The target is an AsnC/Lrp ligand binding domain-containing protein, annotated as a transcription regulator. Its binding site joins a helix bearing basic side chains to a short strand and neighbouring loops. The binder is a nanobody, numbered sequentially rather than by an antibody scheme. All structures and outcomes here are computed, not measured.

Target sequence: MTLPKTPPDSRALKRKVSAQILQLPGVSGIGVPKGQLTVYLEADSDDIRNRVREVLKTVSPETDVVFLVTGKFAKQDPD

Starting nanobody: QVQLVESGGGSVQAGGSLRLSCAASGNTVIIYAQGWFRQAPGKEREGVAALIPSDDLEYYADSVKGRFTVSLDNAKNTVYLQMNSLKPEDTALYYCAASNREPGIPRNWEYLVDYWGQGTQVTVSA

Modelled complex:
């Protein structure tokens, strides 16, 4: 059962990993825009990217993850 | 027009839990984003959590991450905020918020809010 070429449903995967990934320092959000697992970071960090990948490796090693650096949840744009 | 009906506020001891609910009603348009803000006395209102259902996207303020969980009941058009491990600094008036604008990556969530609830008080005693 482990490591099939067919990835699980992105929403189901997101629900499996959200608690673990959201606990990581610097992760502000997680979602599946357009079906792609996406993790939102307050600042870019290779350490945090790698820790996210380690969580995914144990659950769905074939899944690509997208990282977007958006800053903290609070206001950032002076517009 | 959208009406937001909040419930679940109250008083708890530190370490306790509360679940806030926000039911959206009276609309014929799609709500693209829902979430929660809070304002403590003498402080600016701040975002707590946001959800974009079409993307199954959830965001959290750093101060609540790991303790609070936002979720949606699609059938009831109701958003929840599960608040665990509450601290006295979580004491605030909590507002439900919603946006009917098509979602992007919401960096300025407060400026995208189209509808506000009246607020429900959460008080956490030491």

At the start, the binder's CDR2 lies along the target's Ser28 to Val32, while CDR3 reaches Thr70, Phe73 and Lys75. Each variant is made from, and compared with, the best design so far.

## Positions 55, 107 and 108

With Asp55 to Tyr, Arg107 to Trp and Asn108 to Glu, predicted affinity worsens greatly. Tyr55 keeps the backbone hydrogen bond to the target's Val32, and Glu108 makes no stable contact. Trp107 settles against the target's Tyr40 and Thr70, but binder Glu58, Tyr59 and Trp109 lose packing on Ile30, Tyr40 and Phe73, respectively. The bulky indole may displace its neighbours.

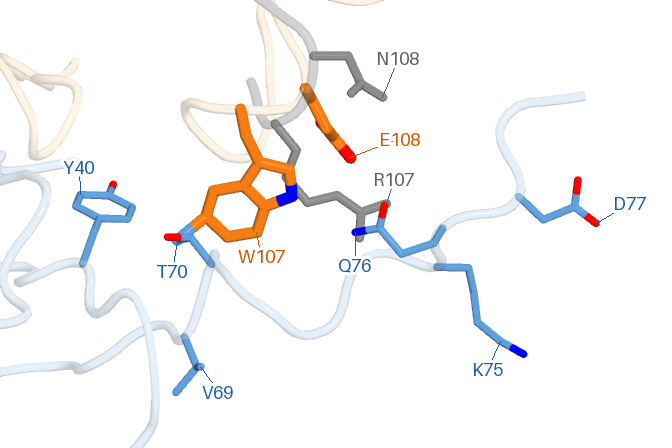
Arg107 to Trp and Asn108 to Glu near target Tyr40, Thr70 and Gln76, with old side chains gray, new ones orange and target residues blue. Each close-up shows one of several predicted models, with close polar atoms joined by dashes; the text goes by what most predictions agree on, which may be fewer bonds.

## Positions 58, 59 and 107

For Glu58 to Phe, Tyr59 to Phe and Arg107 to Asp, the prediction is, in a word, worse. Phe58 keeps the backbone bond to the target's Ile30 but loses the Lys14 salt bridge and packing on Lys14, Leu22 and Ile30, a plausible cost. Phe59 trades the target's Tyr40 for Ser28 and Gly29, and Asp107 has no lasting contact.

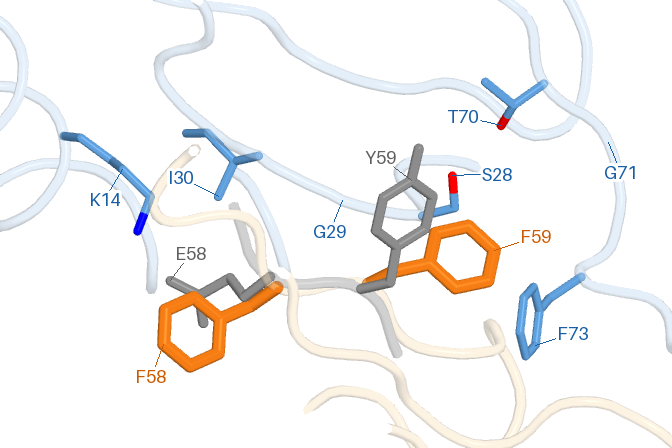
Glu58 to Phe and Tyr59 to Phe beside target Lys14, Ser28, Ile30 and Phe73.

## Positions 55, 56 and 108

Once Asp55 to Gly, Asp56 to Lys and Asn108 to Arg are made, the modelled interaction is severely undermined. No reliable binding arrangement emerges. Asp56 formed salt bridges with the target's Arg11, Lys14 and Arg15, so lysine probably replaces attraction with repulsion.

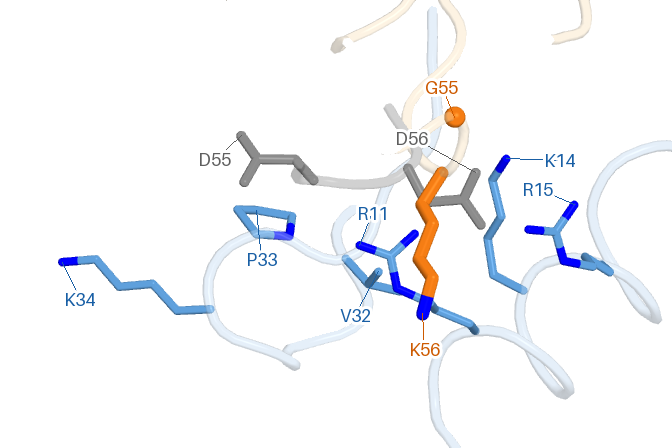
Asp56 to Lys and Asp55 to Gly, overlaid on the earlier pose, near target Arg11, Lys14, Arg15 and Val32.

## Positions 50, 54 and 108

Ala50 to Leu, Ser54 to Asp and Asn108 to Leu send predicted affinity up. Leu50 still rests on the target's Phe73, offering a larger nonpolar surface. Asp54 retains the backbone hydrogen bond to the target's Arg11 and adds negative charge near the basic helix, while Leu108 makes no persistent contact. No single edit can be credited, and all three are carried forward.

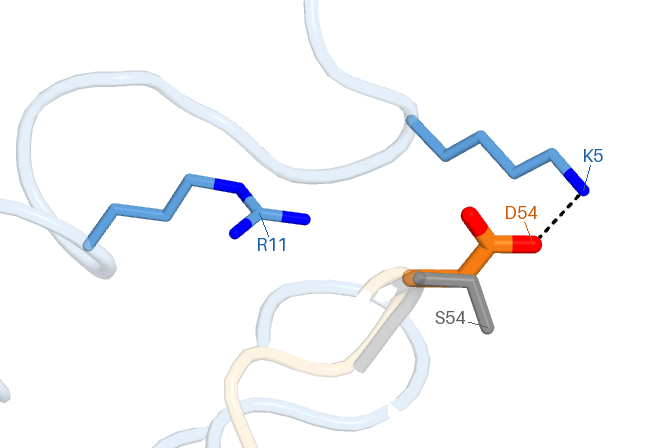
Ser54 to Asp near target Lys5 and Arg11.

## Positions 53, 106 and 111

If Pro53 to Arg, Pro106 to Phe and Tyr111 to Asn are made, binding is predicted to be poorer. Arg53 loses the backbone bond to the target's Arg11 and brings a like charge near it. Asn111 gives up tyrosine's packing on the target's Asp77. Phe106 touches Thr70 as well as Tyr40, apparently without compensating.

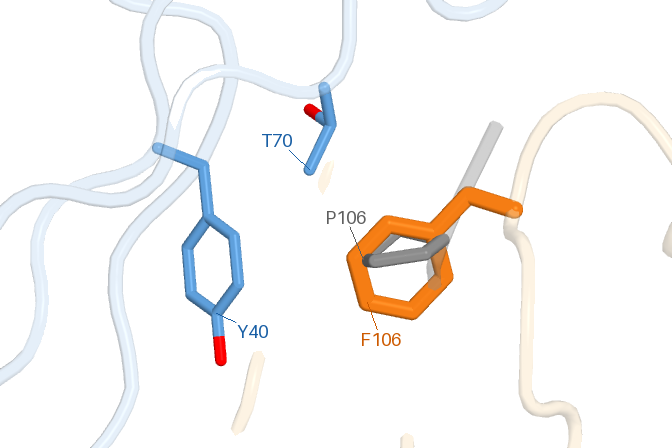
Pro106 to Phe beside target Tyr40 and Thr70.

## Positions 50, 59 and 107

Against the target, Leu50 to Asn, Tyr59 to Asn and Arg107 to Val make for a worse predicted binder. Polar Asn50 only grazes the target's Phe73. Asn59 reaches Phe73 but loses tyrosine's packing on Ser28, Gly29 and Tyr40 and its hydrogen bonds to Thr70 and Gly71. Val107 exchanges a hydrogen bond to the Thr70 backbone for contact with Phe73. Small polar groups seem to cover this surface poorly.

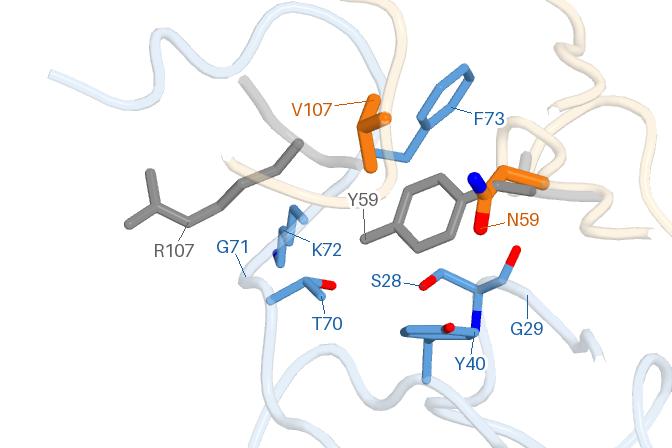
Tyr59 to Asn and Arg107 to Val near target Ser28, Tyr40, Thr70 and Phe73.

## Positions 55, 56 and 105

With Asp55 to Glu, Asp56 to Gln and Ile105 to Arg, predicted affinity worsens. Glu55 preserves the old contacts, whereas Arg105 loses those with the target's Thr70. Neutral Gln56 lies against the target's Arg11, Lys14 and Val32 but cannot form salt bridges, suggesting that proximity does not replace charge.

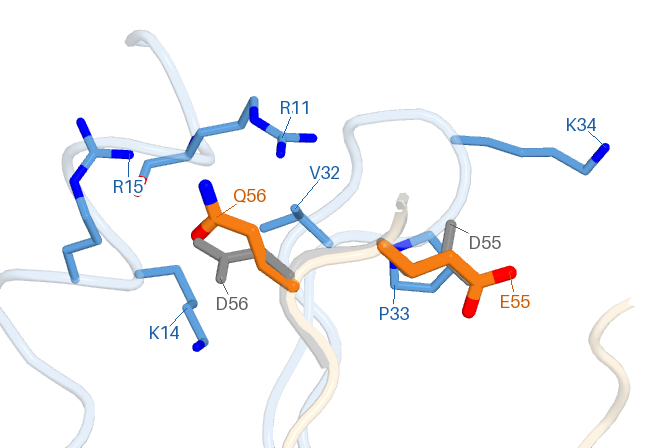
Asp56 to Gln and Asp55 to Glu near target Arg11, Lys14, Arg15 and Pro33.

## Positions 56, 58 and 111

The computed verdict on Asp56 to Glu, Glu58 to Pro and Tyr111 to Met is much worse. The variant cannot be placed on the target with confidence. Proline lacks both a carboxylate for the target's Lys14 and an amide hydrogen, so it may also disrupt backbone pairing with Ile30.

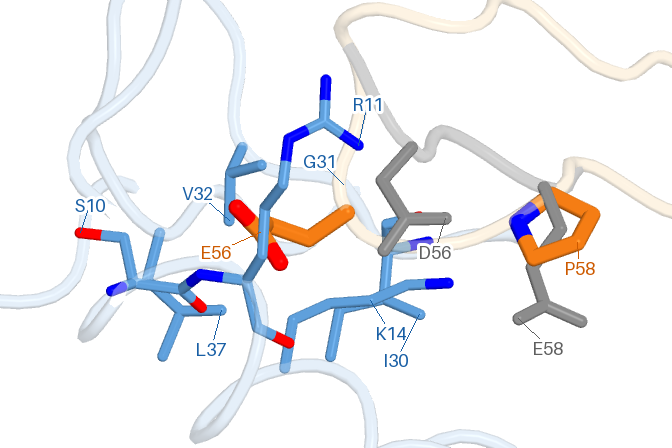
Asp56 to Glu and Glu58 to Pro, overlaid on the earlier pose, near target Arg11, Lys14 and Ile30.

## Positions 54, 58 and 111

Once Asp54 to Leu, Glu58 to Pro and Tyr111 to Phe are made, the predicted interaction is greatly weakened. The pose is again uncertain, although Asp56 is now untouched. Pro58, shared with the previous variant, is the likeliest cause, but it is never tested alone.

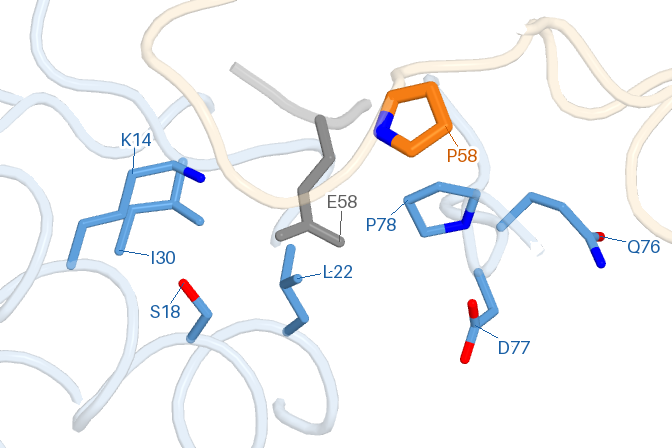
Glu58 to Pro near target Lys14, Leu22 and Ile30.

## Positions 57, 104 and 107

Leu57 to Val, Gly104 to Tyr and Arg107 to Tyr move predicted affinity up. Val57 keeps contact with the target's Tyr40 and adds Gly31; its branched shape generally suits strands. Neither new tyrosine holds a stable target contact, and Arg107's hydrogen bond to the target's Thr70 disappears, so the contacts explain the gain only partly. All three edits are carried forward.

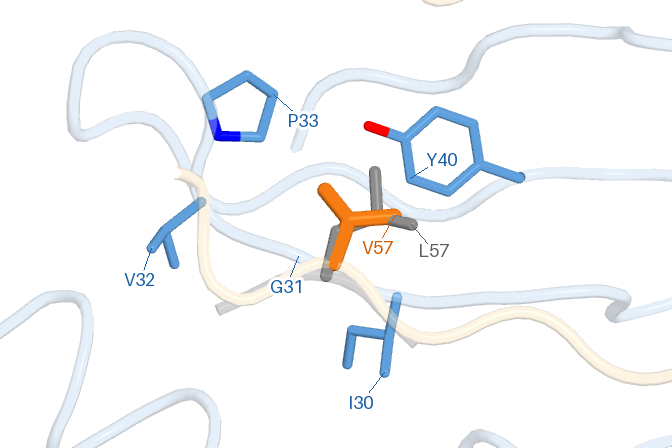
Leu57 to Val beside target Gly31 and Tyr40.

## Positions 56, 58 and 110

If Asp56 to Tyr, Glu58 to Ile and Glu110 to Leu are made, binding is expected to be far poorer. Tyr56 hydrogen-bonds to the target's Arg11, and Ile58 retains only the backbone bond to Ile30, so the salt bridges at both positions vanish. Leu110 gains packing on the target's Phe73 and Ala74, but binder Leu50 loses its own on Phe73.

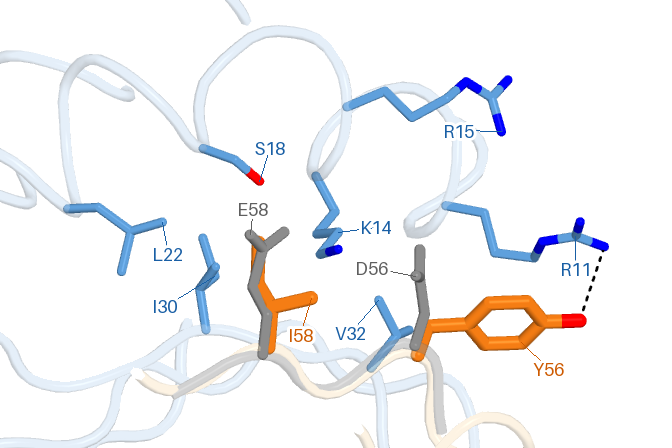
Asp56 to Tyr and Glu58 to Ile facing target Arg11, Lys14, Arg15 and Ile30.

## Positions 56, 58 and 101

Asp56 to Glu, Glu58 to Ser and Arg101 to His make for a much worse binder in the model. Glu56 still pairs with the target's Arg11 and Arg15, but neither it nor Ser58 forms a salt bridge with Lys14. Ser58 also loses glutamate's packing, while position 101 stays out of contact. An unpaired Lys14 may be the main cost.

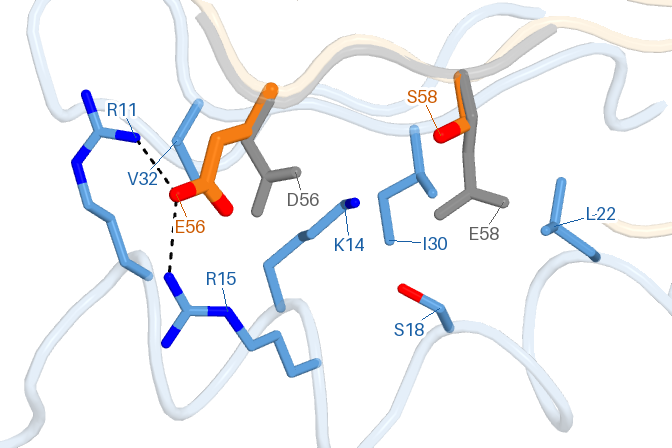
Asp56 to Glu and Glu58 to Ser near target Arg11, Lys14, Arg15 and Leu22.

## Positions 59, 111 and 112

With Tyr59 to Asp, Tyr111 to Leu and Leu112 to Val, predicted affinity worsens sharply. Asp59 gains a hydrogen bond to the target's Ser28 but no longer reaches Tyr40, probably for lack of a ring. Leu111 scarcely meets the target's Gln76, which tyrosine covered, and position 112 remains uninvolved. Binder Asp56 also loses its Arg15 salt bridge.

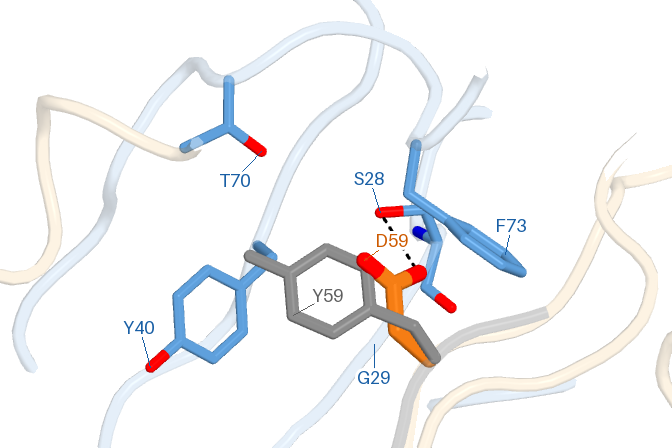
Tyr59 to Asp near target Ser28, Gly29 and Tyr40.

## Positions 58, 103 and 109

In brief, Glu58 to Thr, Pro103 to Ser and Trp109 to Asn are predicted to be far worse. Thr58 offers the target's Lys14 a hydrogen bond instead of a salt bridge and loses the packing on Leu22 and Ile30. Asn109 gives up tryptophan's contact with the target's Phe73, and position 103 stays clear. Either loss could matter.

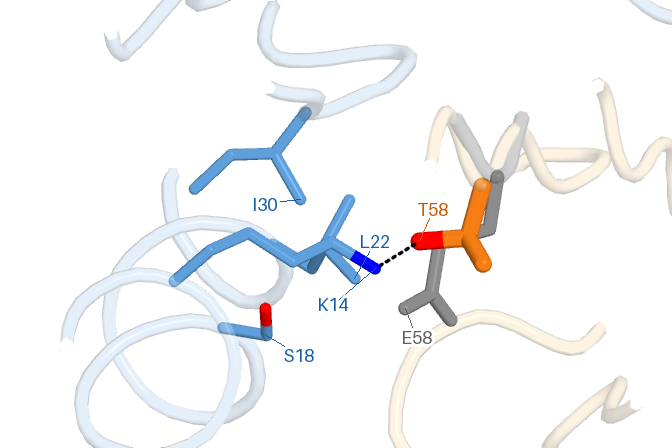
Glu58 to Thr near target Lys14, Leu22 and Ile30.

## Positions 58, 59 and 111

Once Glu58 to Met, Tyr59 to Phe and Tyr111 to Asp are made, the computed interaction is undermined. Met58 lies against the target's Lys14 without answering its charge. Phe59 keeps tyrosine's packing and adds the target's Phe73, making it a less likely cause. Asp111 loses contact with the target's Gln76, and binder Asp56 loses its Arg15 salt bridge.

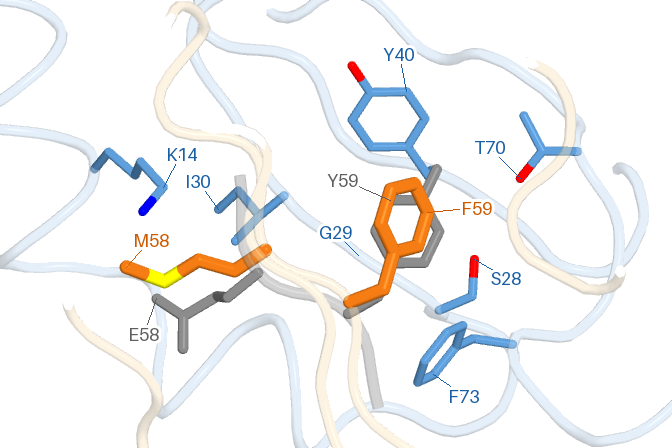
Tyr59 to Phe and Glu58 to Met near target Lys14, Ile30, Tyr40 and Phe73.

## Positions 50, 56 and 112

Leu50 to Pro, Asp56 to Pro and Leu112 to Asn send predicted affinity steeply down. No dependable pose is found. Pro56 removes the charge facing the target's basic helix, and either proline could distort CDR2.

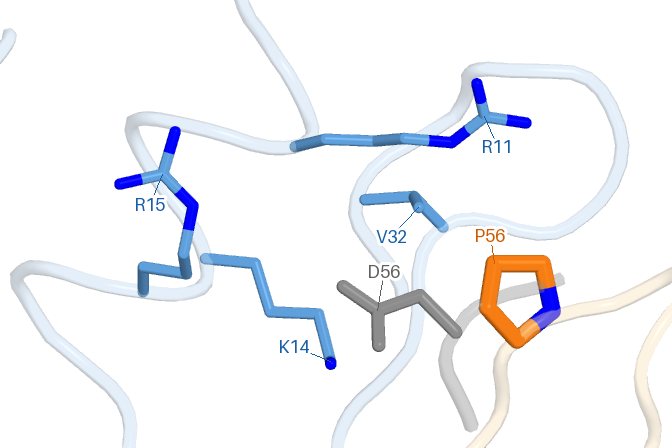
Asp56 to Pro near target Arg11, Lys14 and Arg15.

## What the target favors

The best design overall carries Ala50 to Leu, Ser54 to Asp, Leu57 to Val, Gly104 to Tyr, Arg107 to Tyr and Asn108 to Leu. It is predicted to bind better than the start, with moderate confidence in its interface.

Final nanobody: QVQLVESGGGSVQAGGSLRLSCAASGNTVIIYAQGWFRQAPGKEREGVALLIPDDDVEYYADSVKGRFTVSLDNAKNTVYLQMNSLKPEDTALYYCAASNREPYIPYLWEYLVDYWGQGTQVTVSA

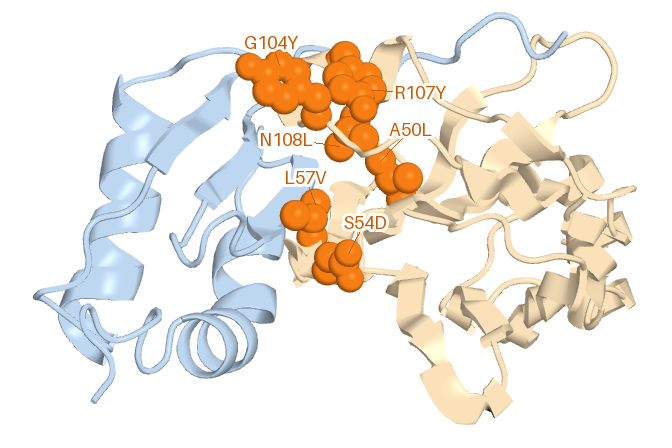
The final complex, with the target pale blue, the binder pale orange and side chains differing from the start as orange spheres.

The predictions favor an acidic CDR2 paired with the target's strand. Binder Asp56 meets Arg11, Lys14 and Arg15, while Glu58 combines a Lys14 salt bridge with packing on Leu22 and Ile30. The backbones of binder positions 55, 58 and 60 bond to the target's Val32, Ile30 and Ser28, and framework Lys65, never edited, bonds to the backbone of Leu22, Leu24 and Val27.

Nonpolar and aromatic side chains are favored alongside: binder Val57, Tyr59 and Ile105 on the target's Tyr40, Leu50 and Trp109 on Phe73, and Tyr111 on Gln76. Because edits always come in groups, these preferences remain inferences. The predictions argue against replacing Asp56 or Glu58, bringing positive charge toward the basic helix, introducing proline into CDR2, and putting small polar residues at positions 50, 59, 109 or 111.